# Designing a minibinder for a cyanobacterial AAA-type ATPase

Target, an ATPase AAA-type core domain-containing protein from Cyanophyceae: MCKLKEFTYYQNSMTRWFNIAGPCSNDIHYMLSPTVRLPDLEELIQQRSYFVLHAPRQTGKTTAMLSLAKQLTDTRNYAAVMVSVEVGSAFNHDPTAAELAILGAWYNTIEDGLPEELQPPAKQWQQEEPGSRIKAFLRGWSKAINRPIVLFIDEIDSLQDQTLISVLRQLRDGFPNRPENFPTSVGLIGLRDVRDHKVASGGSDRLNTSSPFNIKVASLTMRNFNLAEVGELYQQHTAATGQIFTPEAIETAFYLTQREPWLVNALAKEIAEKIAKDRNIAITKEHILTAK

Starting binder, 79 residues: MKLSALLNHPKFRAILKKLLGMVRFFSGKDENGDFDIDPAYLGKIPSREEQREIVRELRKDPELRELFKEFLELMARRQ

Computed backbone of the complex, before any changes:
Amino acid sequence: MCKLKEFTYYQNSMTRWFNIAGPCSNDIHYMLSPTVRLPDLEELIQQRSYFVLHAPRQTGKTTAMLSLAKQLTDTRNYAAVMVSVEVGSAFNHDPTAAELAILGAWYNTIEDGLPEELQPPAKQWQQEEPGSRIKAFLRGWSKAINRPIVLFIDEIDSLQDQTLISVLRQLRDGFPNRPENFPTSVGLIGLRDVRDHKVASGGSDRLNTSSPFNIKVASLTMRNFNLAEVGELYQQHTAATGQIFTPEAIETAFYLTQREPWLVNALAKEIAEKIAKDRNIAITKEHILTAK
Amino acid sequence: MKLSALLNHPKFRAILKKLLGMVRFFSGKDENGDFDIDPAYLGKIPSREEQREIVRELRKDPELRELFKEFLELMARRQ
């Protein structure tokens, strides 16, 4: 009979709030759609592209990319996850140890982030030579599941030297085999520019043209919020509580925070929880100025 | 070095639960589906900040890095 009410009746009962600590979760935090600040990214994924994402320290990249990975997976068109290579930086001079540590961390993240039917098979990569095990892992995973993989790799700029070169070469080597035998799209987060031979060569200016990551990739930069986005975020509080932000309050918050997502959330949290706690009192420009 | 000797090494043991949490998959089951390592040692998956702290400890201590490398290699060879 009516199926829509069965889909919505229990998942959205929790009150949400402004987040100032760690990545946002849509079930407990106010947040914006992940594609609002990255309009070209869905197109790049559909085109099976690798890309580099530069994101300033203003925060919000982790939230956006985690949310996008979940959104892509929920469409059932992809298996999408964000993983980190940061543990490999303990072994920047030893790519063999680095890739084992990285794979261990990746299995943890994938176990938590994807349903069981989308998870990689155990250890198919162990017959491969050291220095090729990330490539073998991604190949085996792609072959084992029935959806193309979208992989966002965070903290790529934590890797240096032989380890960075090894990881980039392994990703490049699989590029022609997408999507059946390698992830359909790979996003490298934190890398300034893969066309820069210094980064691709581990910091040497004089390396030859055999750069380990010599495929064309799109380069994206995550922007801060615009005025409408600040308003949309604050409107989620109004929708949940009835407490209104005046247009002047929204404009004042936009300018004072300089659009930085963490500051936008922190300002609203301070006001809503401490300065103007009565939900019947509109949040005014004066409240914004007091909270700054 | 055998796995039992590594797990009882004083320096490795002091940070063992955090390291196992970071690469939890490698502490997996043997051929019969039983864990080789007591599941109580598997720990929670560390937060991003906890992982950074572990990486800083590994960077500062060459012996700890070598012990962790040995652990990873031993566990990578298991079925």
């Amino acid at each position: 009979m009516c199926k829509l009410k069965e889909f919505t009746y229990y998942q959205n009962s929790m009150t949400r709030w402004f987040n100032i600590a760690g990545p946002c979760s849509n079930d407990i935090h106010y947040m914006l759609s992940p594609t609002v600040r990255l309009p070209d990214l869905e197109e790049l994924i559909q085109q099976r592209s690798y890309f580099v994402l530069h994101a300033p320290r203003q925060t919000g990249k982790t939230t956006a990319m985690l949310s996008l990975a979940k959104q892509l997976t929920d469409t059932r068109n992809y298996a999408a996850v964000m993983v980190s290579v940061e543990v490999g930086s303990a072994f920047n001079h030893d790519p063999t140890a680095a890739e084992l540590a990285i794979l261990g961390a990746w299995y943890n993240t994938i176990e938590d982030g994807l349903p069981e039917e989308l998870q990689p098979p155990a250890k198919q990569w162990q017959q491969e030579e050291p220095g090729s095990r990330i490539k073998a892992f991604l190949r085996g995973w792609s072959k084992a599941i029935n959806r193309p993989i979208v992989l966002f790799i965070d903290e790529i700029d934590s890797l240096q030297d032989q380890t960075l070169i090894s990881v980039l070469r392994q990703l490049r080597d699989g590029f022609p085999n997408r999507p059946e035998n390698f992830p359909t799209s790979v996003g490298l987060i934190g890398l300034r520019d893969v066309r820069d031979h210094k980064v691709a060569s581990g910091g040497s200016d004089r390396l030859n043209t055999s750069s380990p990551f010599n495929i064309k990739v799109a380069s994206l930069t995550m922007r801060n919020f615009n005025l409408a986005e600040v308003g949309e975020l604050y409107q989620q509080h109004t929708a949940a509580t009835g407490q209104i932000f005046t247009p002047e309050a929204i404009e004042t918050a936009f300018y004072l925070t300089q659009r930085e997502p963490w500051l936008v959330n922190a300002l609203a949290k301070e006001i809503a929880e401490k300065i103007a706690k009565d939900r019947n009192i509109a949040i005014t420009k004066e409240h914004i100025l007091t909270a700054k | 070095m055998k796995l039992s000797a590594l797990l009882n090494h004083p320096k490795f043991r002091a940070i063992l639960k955090k390291l196992l949490g970071m690469v939890r998959f490698f502490s997996g089951k043997d051929e019969n589906g039983d864990f080789d390592i007591d599941p109580a040692y598997l720990g929670k998956i560390p937060s991003r900040e906890e992982q950074r702290e572990i990486v800083r400890e590994l960077r500062k201590d060459p012996e700890l890095r070598e012990l962790f490398k040995e652990f990873l290699e031993l566990m990578a060879r298991r079925q």

The site is largely helical. On the target, V87, A90, F91, L100, A101, G104, Y107 and W125 offer nonpolar surface, alongside polar N108 and acidic E86, D94, E111, D112, D154 and E155. The binder meets it with helices 2, 3 and 4 and a loop.

Every structure here, and every verdict on binding, comes from computation rather than measurement. Each design swaps binder residues in the best design so far, called the baseline.

## 1. M22V/F25D

In helix 2, M22 packs on target V87 and bonds through its backbone to target N108, while F25 rests on target Y107 and A122. What do valine and aspartate do here?

Result: The design ranks far lower. Neither new residue holds a steady contact, and binder G21 and R24 lose their backbone bonds to N108. A shortened side chain and a charge facing nonpolar surface could both unsettle the helix.

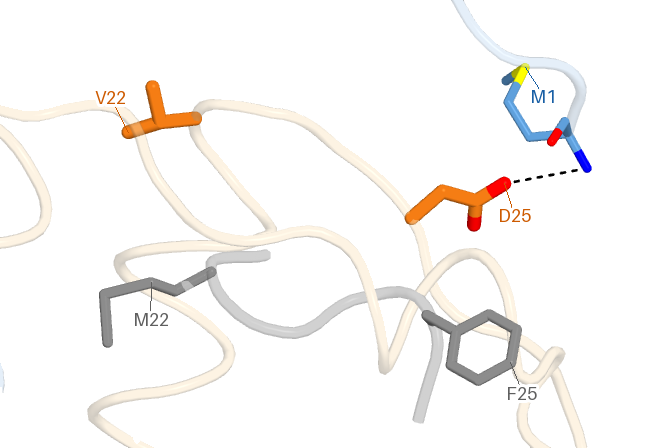
M22V/F25D near target M1, with the old binder overlaid on the new pose; close-ups show old side chains in gray, new ones in orange and target residues in blue. Here and below, any dashes link polar atoms that lie close in one sampled model; the text counts only contacts that most of the models share.

## 2. L58N/R65F

L58 in helix 3 touches target A90, and R65 in helix 4 lies against target F91. How does a polar 58 with an aromatic 65 fare?

Result: The predicted effect is strongly negative, and no reliable binding arrangement emerges. Asparagine may suit nonpolar A90 poorly, but its effect cannot be separated from the phenylalanine's.

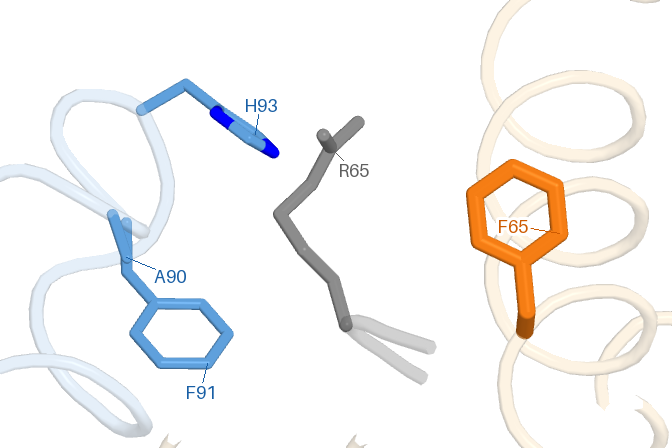
R65F overlaid on the earlier pose, near target A90, F91 and H93.

## 3. F25Y/K69E

F25 contacts target Y107 and A122. K69 in helix 4 forms a salt bridge with target D94 and packs on A97. What follows from adding a hydroxyl and reversing a charge?

Result: This is a much poorer predicted binder, with an uncertain placement. Glutamate would be expected to repel D94, and tyrosine may add unwelcome bulk.

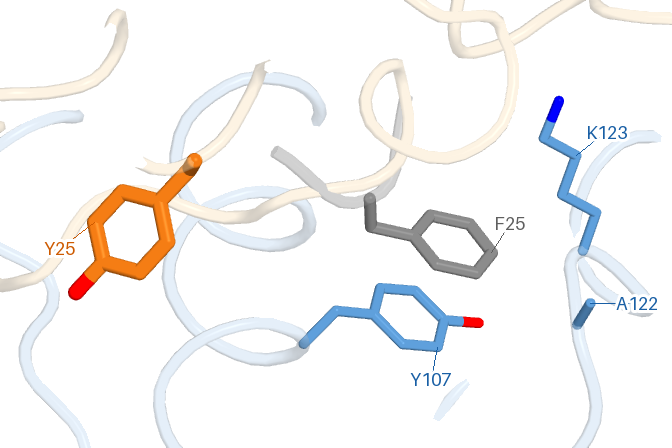
F25Y overlaid on the earlier pose, near target Y107, A122 and K123.

## 4. I45H/V55I

Loop residue I45 packs on target N108, and V55 in helix 3 packs on target V87 and A90. How do histidine and isoleucine compare?

Result: The design ranks higher and becomes the baseline. H45 packs against and hydrogen-bonds to target N108 and D112, while I55 lies on target E86 and V87. Histidine plausibly suits this polar patch, offering bonds that isoleucine's side chain cannot, though the gain belongs to the pair.

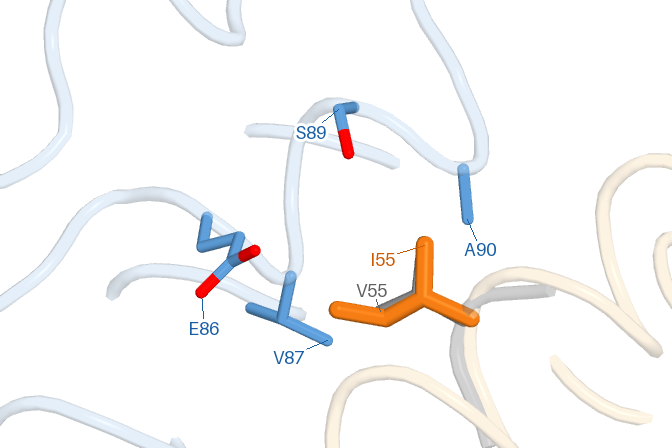
V55I beside target E86, V87, S89 and A90.

## 5. L20S/R65K

L20 in helix 2 has no lasting target contact, and R65 packs on target F91. What happens with serine and lysine?

Result: The ranking is essentially unchanged, and the baseline stays. S20 also stays clear of the target, and K65 still packs on F91. Lysine's long, partly nonpolar side chain can apparently stand in for arginine's.

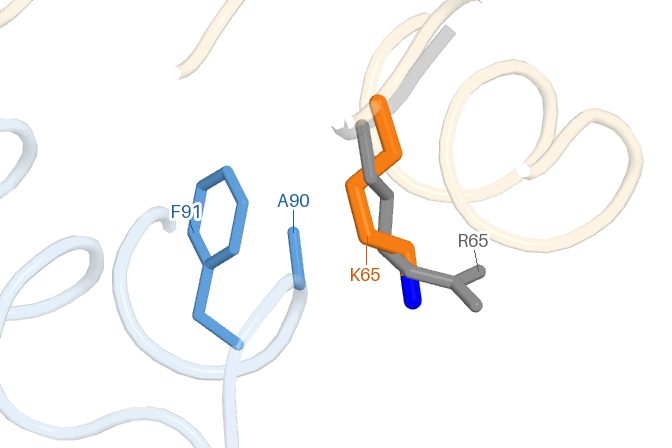
R65K beside target A90 and F91.

## 6. F68L/R77H

In helix 4, F68 packs on target F91 and R77 only grazes target Q126. What is the effect of leucine and histidine?

Result: The design ranks worse. L68 still meets F91, and H77 brushes target Q126 and R133. The contacts reveal little, although leucine may cover F91 less well than an aromatic ring does.

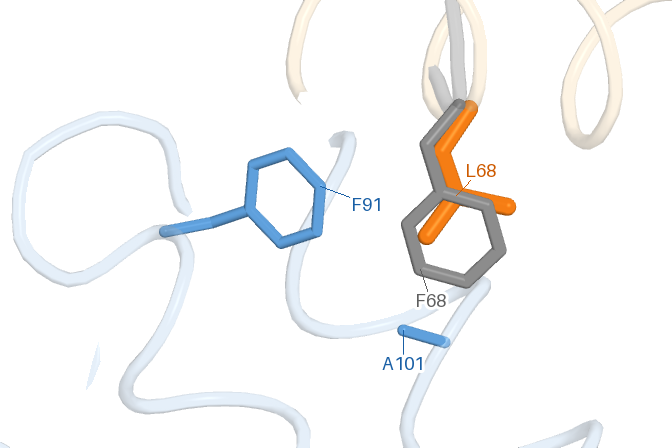
F68L beside target F91 and A101.

## 7. A76I/R78Q

A76 in helix 4 sits on target L100 and W125. Just beyond it, R78 makes a backbone hydrogen bond to target K123. How does a larger 76 with a neutral 78 rank?

Result: The predicted effect is negative. I76 keeps both partners and reaches target Q126, but Q78 has no steady contact, and binder M75 loses its backbone bond to K123. Isoleucine may push the helix end away, though R78Q could also contribute.

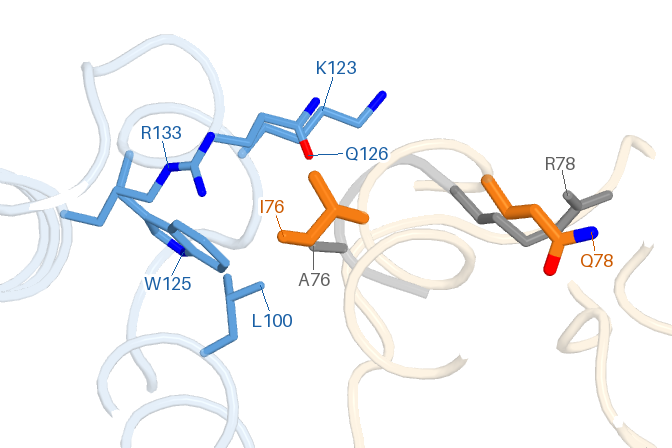
A76I/R78Q near target L100, K123, W125, Q126 and R133.

## 8. L20S/F25A

L20 makes no steady contact, while F25, in the current baseline, packs on target L100, G104, K123 and W125. What comes of shrinking both?

Result: This is a better predicted binder and the new baseline. S20 remains off the interface. A25 packs on target Y107 and N108 and bonds to N108 through its backbone. Binder F26 gains packing on G104 and W125 and a backbone bond to K123.

Removing one ring seems to let its neighbor settle in. L20S made little difference in design 5, which points to F25A, although neither swap is tested alone.

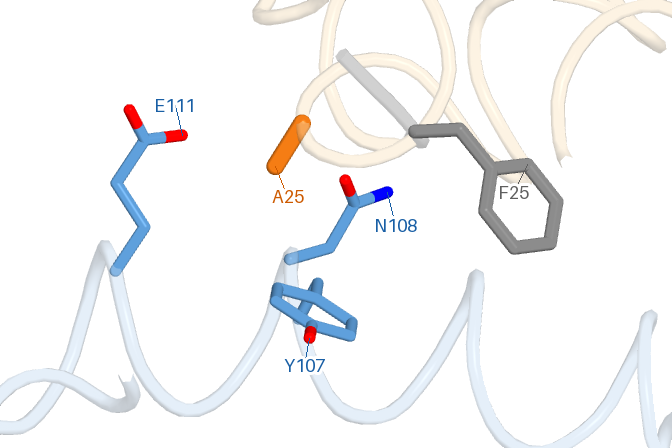
F25A near target Y107, N108 and E111, with the old binder overlaid on the new pose.

## 9. R48N/I55M

In helix 3, R48 forms salt bridges with target D154 and E155, and I55 packs on target E86 and V87. Where do asparagine and methionine leave the design?

Result: It ranks far worse. M55 keeps its partners and adds target A90, but N48 holds no steady contact. Losing the positive charge beside the acidic patch is the likeliest cause, though methionine may share the blame.

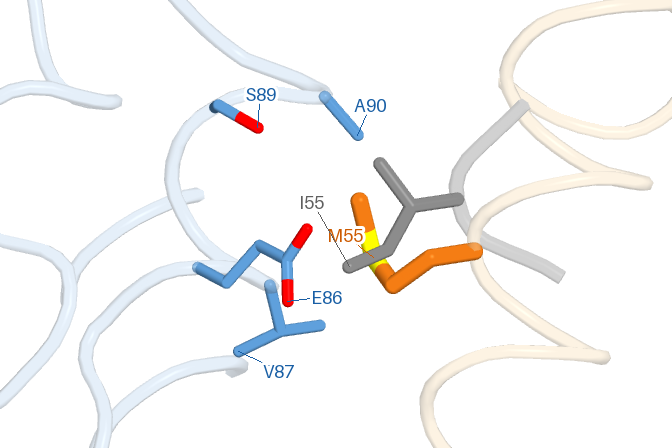
I55M beside target E86, V87, S89 and A90.

## 10. D30N/F68Y

Loop residue D30 has no regular target partner, and F68 lies on target F91. What do an amide and an added hydroxyl change?

Result: The predicted effect is strongly negative. N30 makes no steady contact and Y68 still packs on F91, while binder F26 loses target Y107 and binder H45 loses its bond to target N108. The hydroxyl may fit poorly, or D30 may support the binder's fold; the contacts do not settle it.

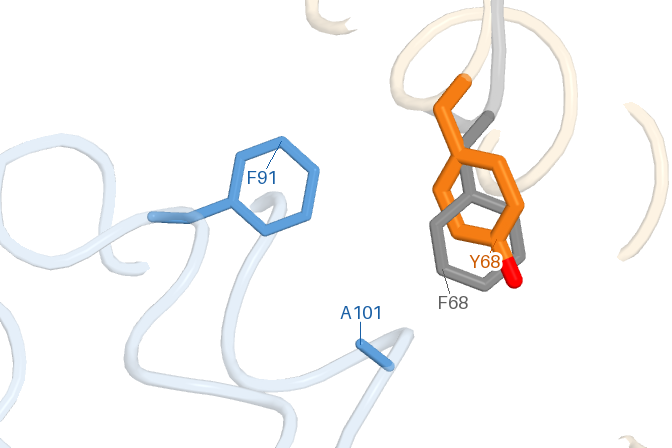
F68Y beside target F91 and A101.

## 11. P46M/A76I

Loop residue P46 barely reaches target N108, and A76 packs on target L100 and W125. How do methionine and isoleucine fare together?

Result: The ranking drops sharply. M46 has no steady contact, and I76 again adds target Q126. Binder G21 loses its backbone bond to N108, and binder F26 loses its Y107 packing and K123 bond. Proline may brace the loop, and isoleucine may crowd its site.

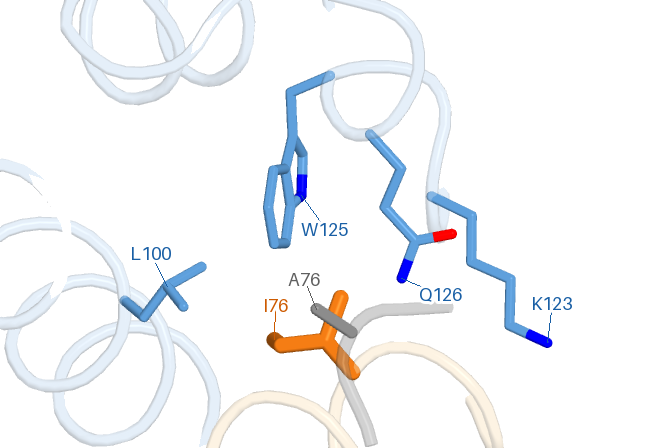
A76I beside target L100, K123, W125 and Q126.

## 12. R52G/A76V

R52 in helix 3 forms salt bridges with target E86 and E155, while A76 touches target L100 and W125. What is the outcome with glycine and valine?

Result: The design ranks about level, so the baseline is kept. G52 gives up the salt bridges, and V76 retains both nonpolar partners. Either those bridges add little or valine offsets their loss. Position 76 seems to have room for valine, if perhaps not for isoleucine.

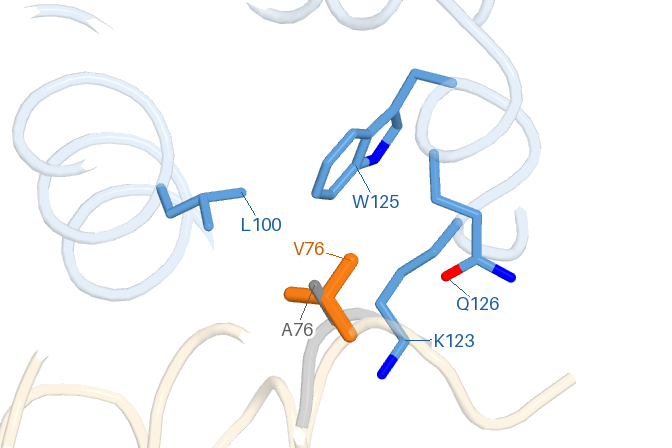
A76V beside target L100, K123, W125 and Q126.

## 13. F26Q/I55W

F26 packs on target G104, Y107, K123 and W125, with a backbone bond to K123. I55 rests on target E86 and V87. What happens with a polar 26 and a bulky 55?

Result: Predicted binding is far poorer, and the binder finds no dependable position. Glutamine probably cannot replace the ring's broad packing, and tryptophan may be too large for its site.

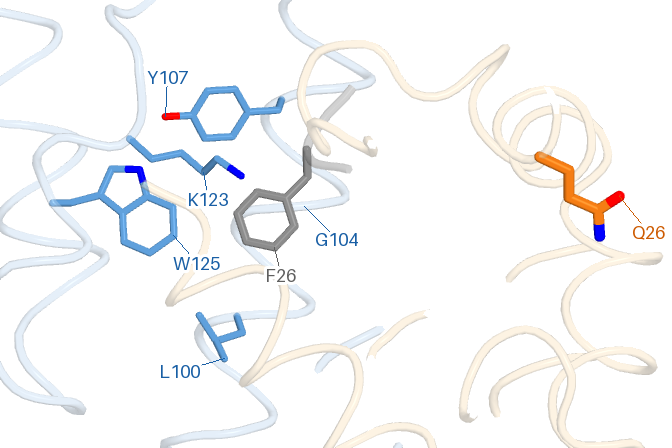
F26Q overlaid on the earlier pose, near target L100, G104, Y107, K123 and W125.

## 14. R24N/R65K

R24 in helix 2 only brushes target N108, and R65 packs on target F91. How do asparagine and lysine rank?

Result: The design ranks much lower. K65 keeps F91 and adds a bond to the backbone of target A90. N24 has no steady contact, and binder M22 loses its backbone bond to N108. Since R65K was tolerated in design 5, suspicion falls on R24N, perhaps because asparagine supports a helix poorly.

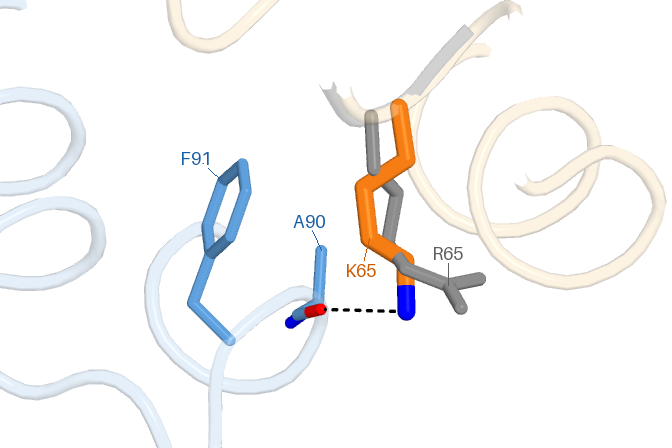
R65K beside target A90 and F91.

## 15. F26M/L58K

F26 lies against target G104, Y107, K123 and W125, and L58 against target A90. What do methionine and lysine do in their places?

Result: The predicted effect is strongly negative. The binder adopts a different pose, in which neither new residue keeps a steady contact. Losing the ring and putting a charge by A90 could each dislodge it.

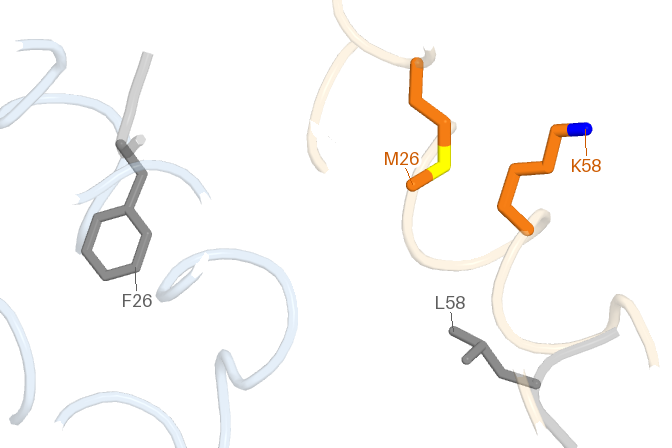
F26M/L58K, with the old binder overlaid on the new pose.

## What this target wants from a binder

The best is design 8, which carries L20S/F25A/I45H/V55I. It ranks far above the start and has a confidently predicted interface.

Final sequence: MKLSALLNHPKFRAILKKLSGMVRAFSGKDENGDFDIDPAYLGKHPSREEQREIIRELRKDPELRELFKEFLELMARRQ

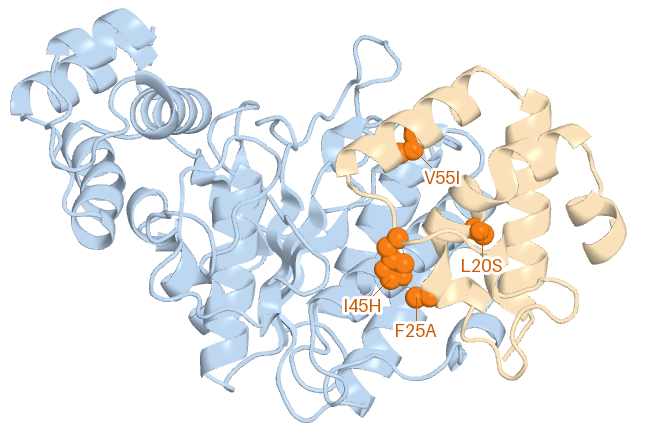
The final complex, with the target in pale blue, the binder in pale orange and side chains that differ from the start as orange spheres.

Because the swaps come in pairs, preferences at single positions are inferences. In binder helix 2, the predictions favor a small residue at 25 and phenylalanine at 26, which covers target G104, Y107 and W125. The backbones of binder G21, M22 and A25 bond to target N108, and binder H45 adds bonds to target N108, E111 and D112.

Along helices 3 and 4, they favor nonpolar binder residues: I55 on target V87, L58 on A90, F68 and L72 on F91, and alanine or valine at 76 on L100 and W125. Positive charge appears useful at binder 48, facing target D154 and E155, and at binder 69, facing target D94. Binder positions 20 and 52 look more forgiving, and 65 can take lysine.

The predictions argue against replacing binder F26 or F68, making 58 polar, removing or reversing the charge at 48 or 69, and enlarging 55 beyond isoleucine or 76 beyond valine. Binder R24, D30 and P46 also call for caution: they touch the target little or not at all, yet designs that replace them rank far lower.